# Substitutions in an antibody Fv against a Bacillaceae DUF2185 domain-containing protein

Target sequence: MGNANWKQNQQGGYLSYHINVTYLGNEEPKYHVLKNPDGDGWVIGVFNSLIGGEYVPLEETGEELMIFPTVEEAKNYIDVK

Starting Fv: VH: QVQLQESGPGLVKPSETLSLTCTVSGFSVSENSLHWVRQAPGKGLEWLGVIYTNGNTHYNTPFTSRLTISVDTSKNQFSLKLSSVTAADTAVYYCARYEVFPLDHWGQGTLVTVSS VL: EIVLTQSPDFQSVTPKEKVTITCRASQSVRKRLHWYQQKPDQSPKLLIKHGYILKSGIPSRFSGSGSGTDFTLTINSLEAEDAATYYCQQLYTAQSTFGQGTKLEIK

The predicted pose of the binder on its target:
């Protein structure tokens, strides 16, 4: 059940080409799903246009990093809201 | 494997433009933002600026009139230009990669000396 | 501009002692505060990210804590190779900043 709207980059992460933000006249993928570089699982970056167009970690209550066991769970968190 | 390598002339004359290149491998310049940081001899780290994946930049306030950061996608390279240099610009210059988290990969650094 | 102030600027320490370094931000950076180690003639090396996450490969004697404006880097049992300069960095705003650095030397 892959999500065809997620496109893989050269580093093996995924960008949400079906969910975008407009920044300085360009459409940017809003979400970046990538493997956790410091452990198991996957993390989500969110495009933050207020600080210059950098992807920042998706955080929930308490400012803790969200880590998903699988890439599918990370994608589904975004796709189903 | 992610690697970054700074290169450029080690000596620049006052009032001229300092030009550096950061050649990267293991990622495309279109995939990650790239930060420039410098360190004057015996001093701390000073953040210079960033270029984002869409080509937009943000520069540290004191450098906004002199600094240009750019990208060459065909060579997979980032560049830094600093105009009108003085001895105060003598430093080791680093390029460093950002991917959602902090600067996780740094180049080895290159010393640039500004001297007549 | 968010100013990061580290304390102390310098500390001479005995091996096996606990070392605490602080970083105070002039305004909240939430958890977007990171710690680096730099040894002489080397590039900075990421130690702690996001206030508390130990980077893969860093010894467990290092830890980080804090949120908002007050952050702490702790070395629980100092080793000789930990003699270095330590920097905090915020990546909360587009204009990133570093603390002034904390130099640790072995007594």

The site on this DUF2185 protein spans several strands and their adjoining loops. The heavy chain meets target Gln11, the stretch from Ile51 to Tyr55, and a nonpolar patch that includes Leu34, Pro37, Val43 and Pro57. The light chain faces target Val56, Pro57 and Leu65, along with the acidic Asp38, Glu59, Glu63 and Glu64. Numbering is sequential along each chain.

All structures and binding effects here are model predictions, so experiments might show something different. Each variant is compared with its parent, the best design so far.

## Variant 1: heavy p.Tyr98Arg and p.Val100Tyr

Our model suggests that heavy p.Tyr98Arg with p.Val100Tyr hinders recognition of the target. In CDR-H3, Arg98 forms a salt bridge with target Glu54 but gives up the tyrosine's hydrogen bond to the target Tyr55 backbone. Heavy Tyr100 keeps valine's contacts, reaches target Val43 and Ile44, and bonds to the Gly45 backbone.

Nearby, heavy His35 loses its bond to target Glu54, and heavy Phe101 leaves target Pro37. The new side chains may unsettle their neighbours, though neither can be blamed alone. The starting design remains the parent.

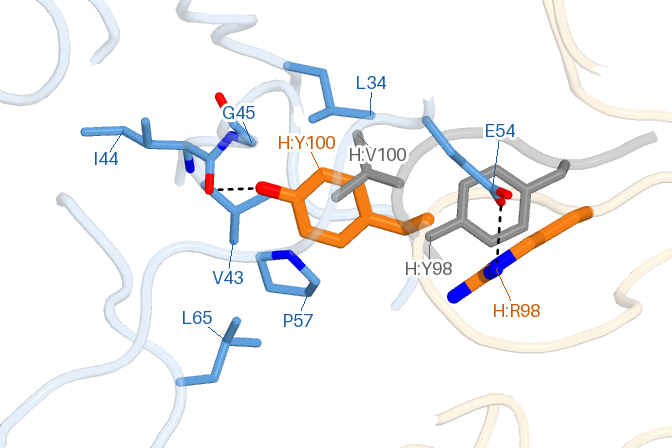
Heavy p.Tyr98Arg and p.Val100Tyr, with old side chains in gray, new ones in orange, and target residues including Leu34, Gly45 and Glu54 in blue. Throughout, dashed lines are the polar contacts of just the one model drawn; the description keeps to bonds found in a majority of the models.

## Variant 2: heavy p.Ser33Tyr

The short version for heavy p.Ser33Tyr: much worse predicted binding. In CDR-H1, the parent's Ser33 hydrogen-bonds to target Glu54. The variant cannot be placed reliably on the target, so its contacts are unknown. Tyrosine also has a hydroxyl, but its ring probably does not fit where serine does.

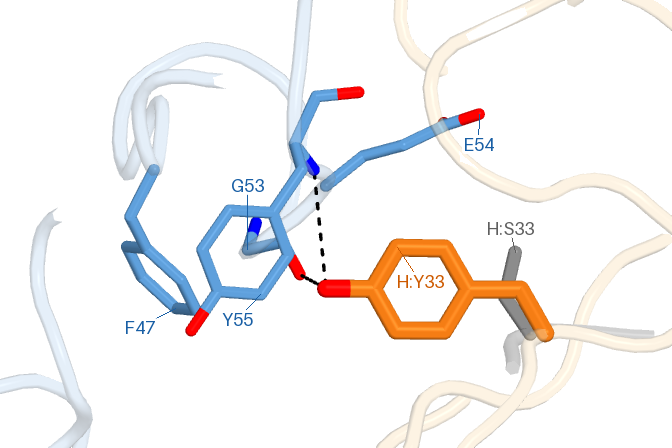
Heavy p.Ser33Tyr with target Phe47, Gly53, Glu54 and Tyr55.

## Variant 3: heavy p.Asn54Glu and p.Phe101Val

Introduced into the parent, heavy p.Asn54Glu and p.Phe101Val produce a large computed loss in binding. Asn54 of CDR-H2 originally rests against target Glu28, while Phe101 of CDR-H3 covers target Pro37, Val43, Pro57 and Leu65. No dependable complex emerges for the variant. Repulsion between glutamates and poorer coverage of the nonpolar patch are both plausible causes.

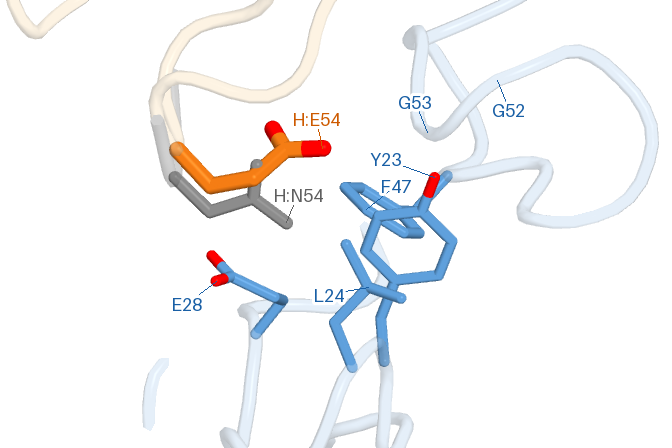
Heavy p.Asn54Glu with target residues including Leu24, Glu28 and Phe47.

## Variant 4: heavy p.Glu99Tyr and light p.Arg32Phe

With heavy p.Glu99Tyr and light p.Arg32Phe, the Fv is predicted to associate more readily than the parent. In CDR-H3, Tyr99 keeps glutamate's packing against target His32 and Leu34, adds Gln11, and hydrogen-bonds to target Asn9 and His32. In CDR-L1, Phe32 stays on target Val56 but forfeits arginine's salt bridge to Glu59.

Removing a carboxylate near an acidic target may help, as may setting a nonpolar ring against valine, but the two effects are not separated. Both substitutions carry forward.

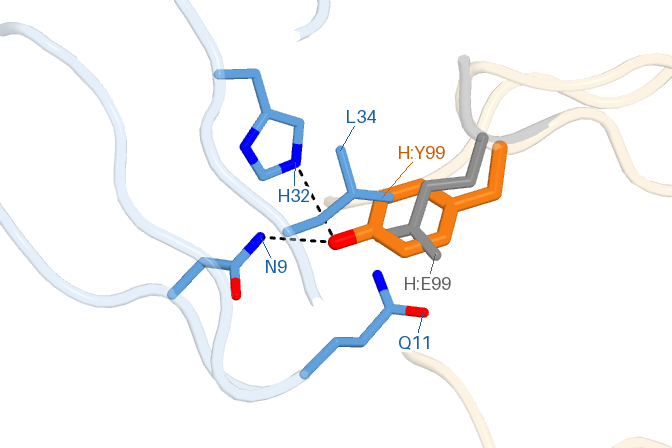
Heavy p.Glu99Tyr with target Asn9, Gln11, His32 and Leu34.

## Variant 5: heavy p.Asn32His and p.Phe101Trp

Heavy p.Asn32His and p.Phe101Trp are evaluated together, and this binder is expected to bind more weakly than the parent. In CDR-H1, His32 lies against target Gln11 without asparagine's hydrogen bond. Heavy Trp101 retains target Pro37, Pro57 and Leu65 but loses Val43, and heavy Tyr99 no longer bonds to target His32. The larger ring may fit the patch less well, or the missing bonds may account for the decline. Neither substitution is kept.

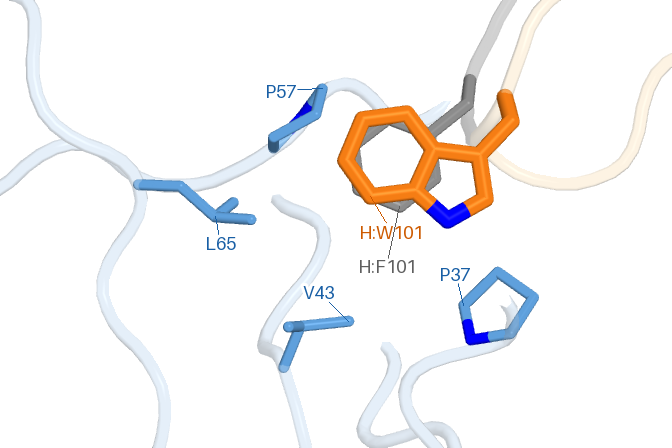
Heavy p.Phe101Trp with target Pro37, Val43, Pro57 and Leu65.

## Variant 6: heavy p.Asn32His and p.Pro102Ala

The modelled complex carrying heavy p.Asn32His and p.Pro102Ala is tighter than the parent's. Heavy His32 again trades a hydrogen bond to target Gln11 for packing, while neither proline nor alanine at CDR-H3 position 102 makes lasting target contact. Heavy Glu31 and Asn56 gain bonds to target Gln11 and Gly52, respectively, but heavy His35 and Arg97 lose theirs to target Glu54 and Gln11.

These exchanges do not clearly explain the gain. Removing proline may let CDR-H3 settle differently. This variant becomes the parent.

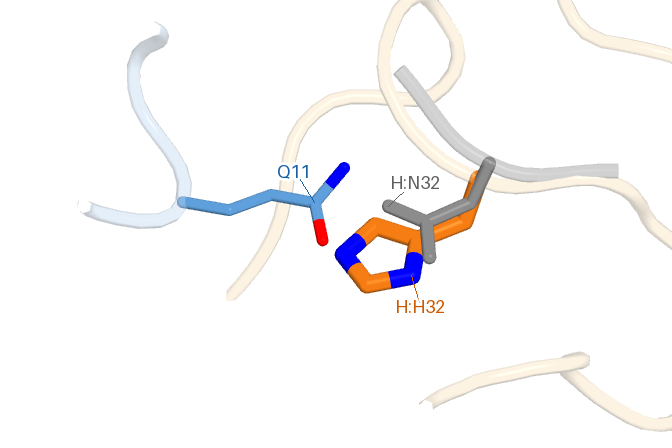
Heavy p.Asn32His beside target Gln11.

## Variant 7: heavy p.Tyr52Pro and light p.Ser56Gly

Our model suggests that heavy p.Tyr52Pro with light p.Ser56Gly greatly hinders recognition. Tyr52 of CDR-H2 lies along target Ile51 to Glu54 and bonds to the Ile51 backbone, whereas proline only grazes this stretch. The target's two glycines there expose backbone that suits a flat ring. In CDR-L2, Gly56 keeps the backbone bond to target Asp38 but loses serine's packing. The missing ring is probably the greater cost, though it is not tested alone.

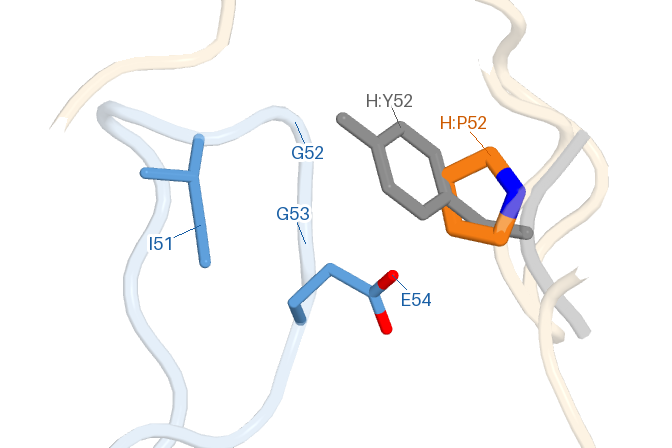
Heavy p.Tyr52Pro with target Ile51, Gly52, Gly53 and Glu54.

## Variant 8: heavy p.Tyr98Phe and light p.Ser96Gly

For heavy p.Tyr98Phe with light p.Ser96Gly, the prediction in short is much worse binding. Heavy Phe98 still rests on target Glu54, but the bond to the Tyr55 backbone disappears along with the hydroxyl. Heavy Glu31 also loses bonds to the backbone of target Gln10 and Gln11. Light position 96, in CDR-L3, has no persistent target contact before or after, although glycine could loosen that loop.

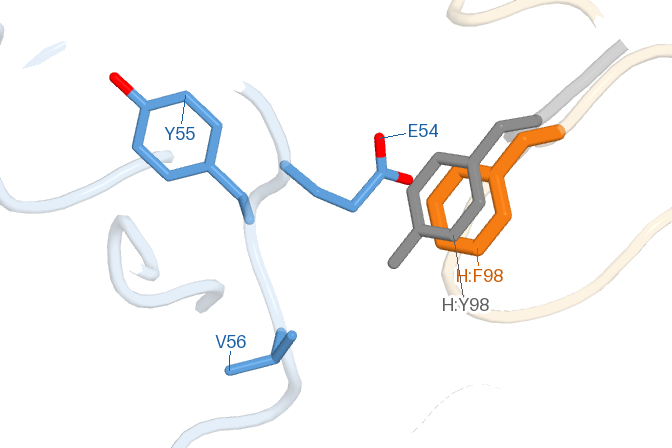
Heavy p.Tyr98Phe with target Glu54, Tyr55 and Val56.

## Variant 9: heavy p.Tyr98Phe and light p.Phe32Ser

Placed in the parent, heavy p.Tyr98Phe and light p.Phe32Ser produce a predicted loss in binding. The bond to target Tyr55 is again missing, and the small light Ser32 gives up phenylalanine's contacts with target Val56 and Pro57. Every replacement of heavy Tyr98 loses the same bond and fares worse, suggesting that it matters, although each comes with a second substitution. The contacts leave unclear why this loss is milder than variant 8's.

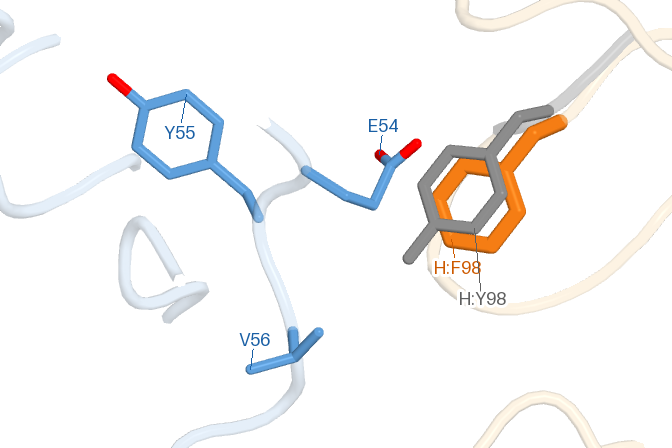
Heavy p.Tyr98Phe beside target Glu54 to Val56.

## Variant 10: heavy p.Asn54Arg and p.Tyr99Ile

The variant with heavy p.Asn54Arg and p.Tyr99Ile is computed to associate far less readily than the parent. Heavy Asn54 only skims the target, whereas Arg54 meets target Asn26 and forms a salt bridge with Glu28. Heavy Tyr99 rests on target Pro37 in this parent, and isoleucine holds no stable contact. Heavy Glu31 also loses packing against target Gln11. The new charge pair apparently cannot offset these losses, or arginine itself disturbs the fit.

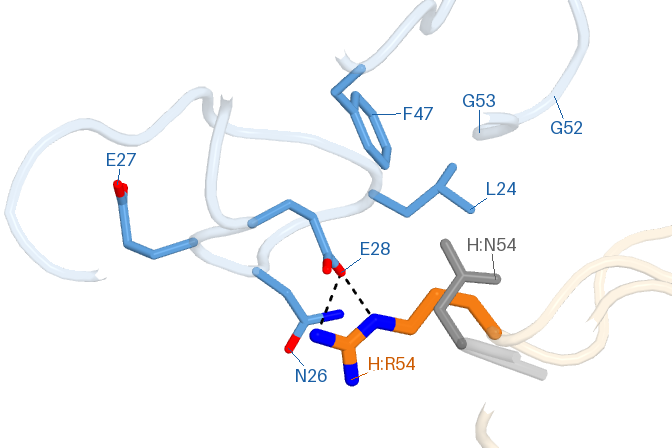
Heavy p.Asn54Arg with target residues including Leu24, Asn26 and Glu28.

## Variant 11: heavy p.Ser33Arg and p.Asn56Asp

Evaluated together, heavy p.Ser33Arg and p.Asn56Asp give much weaker predicted binding. In the parent, Ser33 bonds to target Glu54, and Asn56 of CDR-H2 to the target Gly52 backbone. The variant yields no trustworthy bound structure. Arginine could in principle pair with glutamate, but both bulky replacements of heavy Ser33 fare badly, suggesting limited room. The added aspartate may also be unwelcome on this acidic surface.

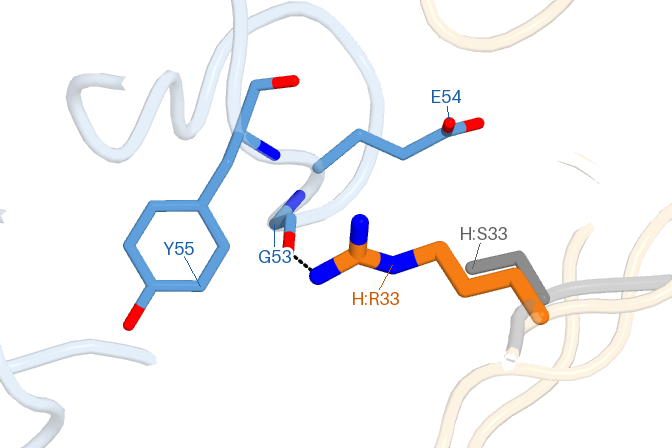
Heavy p.Ser33Arg with target Gly53, Glu54 and Tyr55.

## Variant 12: heavy p.Ser30Asn

The modelled complex with heavy p.Ser30Asn is about as tight as the parent's. Neither side chain at this CDR-H1 position consistently touches the target, which probably explains why the polar swap is tolerated. The parent is unchanged.

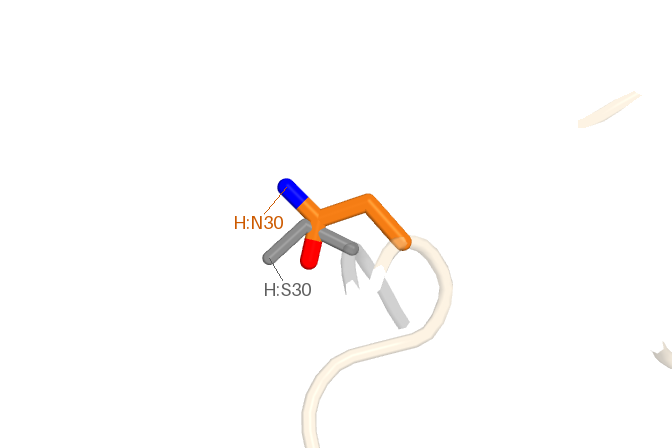
Heavy p.Ser30Asn, with no target residue near enough to draw.

## Variant 13: heavy p.Tyr52Trp

Our model suggests that heavy p.Tyr52Trp hinders recognition. Tryptophan covers the same target stretch, Ile51 to Glu54, but lacks tyrosine's bond to the Ile51 backbone. Heavy Asn56 also loses its bond to target Gly52. Aromatic packing alone thus seems insufficient, and tyrosine's hydroxyl and narrower shape may both contribute.

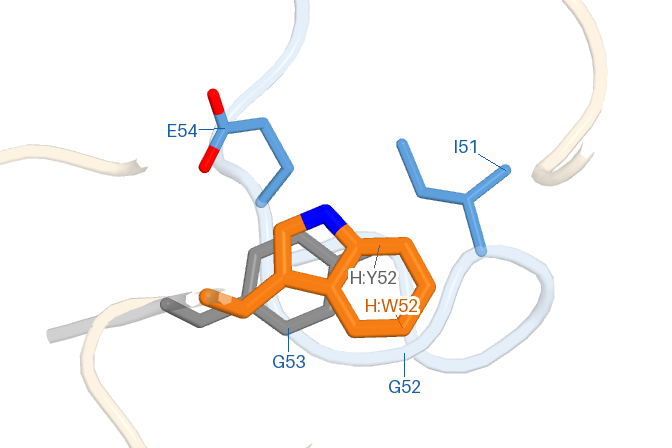
Heavy p.Tyr52Trp beside target Ile51 to Glu54.

## Variant 14: heavy p.Tyr99Arg

The short version for heavy p.Tyr99Arg: worse expected binding. Tyrosine sits against target Pro37, which arginine hardly reaches, and heavy Glu31 loses its bond to the target Gln10 backbone. Aromatic rings stack well on proline, so this position appears to prefer a ring to a positive charge, despite the target's acidity.

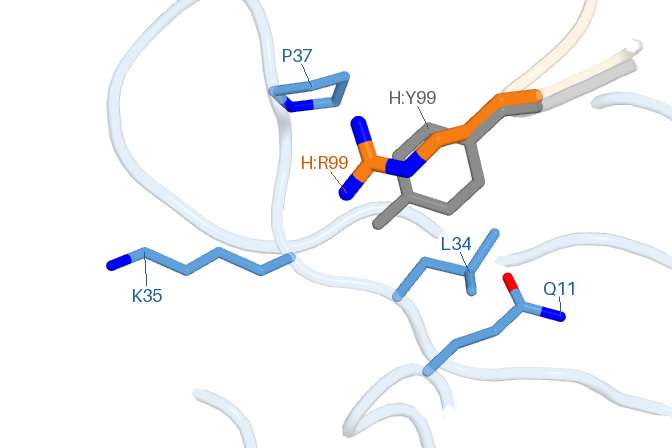
Heavy p.Tyr99Arg with target Gln11, Leu34, Lys35 and Pro37.

## Variant 15: heavy p.His32Asn

Introduced into the parent, still variant 6, heavy p.His32Asn produces a computed gain in binding. The restored asparagine hydrogen-bonds to target Gln11, where histidine only packs. Heavy Glu31 loses a backbone bond to target Gln11, but heavy Glu31, Asn56 and Tyr99 gain packing against target Asn9, Leu24 and Gln11, respectively. The small amide seems the better partner for glutamine, and it is kept.

This design differs from variant 4 only by heavy p.Pro102Ala, which points to alanine as the source of variant 6's gain.

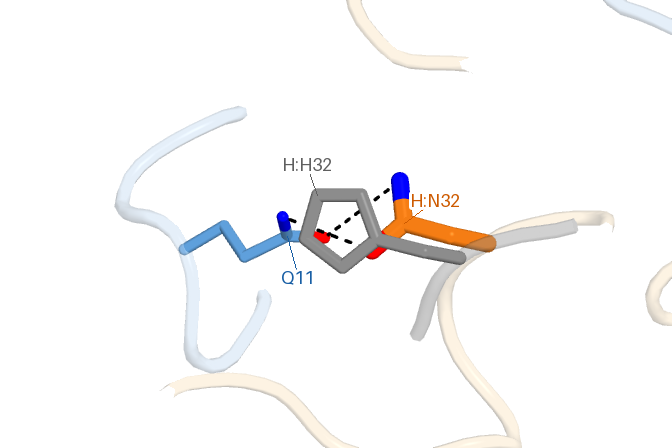
Heavy p.His32Asn beside target Gln11.

## The final design

Variant 15 is the best overall, with far better predicted binding than the start. It carries heavy p.Glu99Tyr, heavy p.Pro102Ala and light p.Arg32Phe.

Final Fv: VH: QVQLQESGPGLVKPSETLSLTCTVSGFSVSENSLHWVRQAPGKGLEWLGVIYTNGNTHYNTPFTSRLTISVDTSKNQFSLKLSSVTAADTAVYYCARYYVFALDHWGQGTLVTVSS VL: EIVLTQSPDFQSVTPKEKVTITCRASQSVRKFLHWYQQKPDQSPKLLIKHGYILKSGIPSRFSGSGSGTDFTLTINSLEAEDAATYYCQQLYTAQSTFGQGTKLEIK

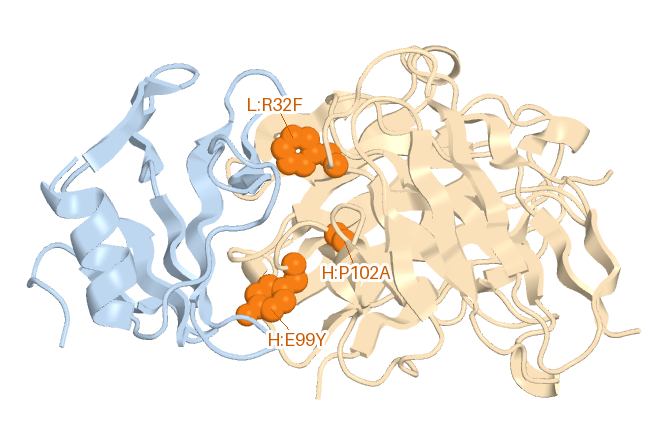
The whole final complex, with the target pale blue, the binder pale orange, and side chains that differ from the start as orange spheres.

## What this target wants from a binder

Along target Ile51 to Tyr55, the predictions favor tyrosines at heavy 52 and 98, which both pack and bond to backbone, and a small serine at heavy 33 for target Glu54. At target Gln11, they favor a hydrogen-bonding asparagine at heavy 32, supported by heavy Glu31.

Aromatic rings cover the nonpolar surface: heavy Tyr99 on target Leu34 and Pro37, heavy Phe101 on target Val43, Pro57 and Leu65, and light Phe32 on target Val56 and Pro57. Support for the two phenylalanines comes only from paired substitutions. Alanine is favored over proline at heavy 102, probably through loop shape. Light Arg30, Lys49 and Lys55 pair with target Glu59 or Asp38, but their importance is untested.

The predictions argue against bulk at heavy 33, replacing the tyrosines at heavy 52, 98 or 99, and resizing heavy Phe101. Although the target is acidic, they also disfavor the variants that gain a salt bridge while giving up ring packing or a backbone hydrogen bond.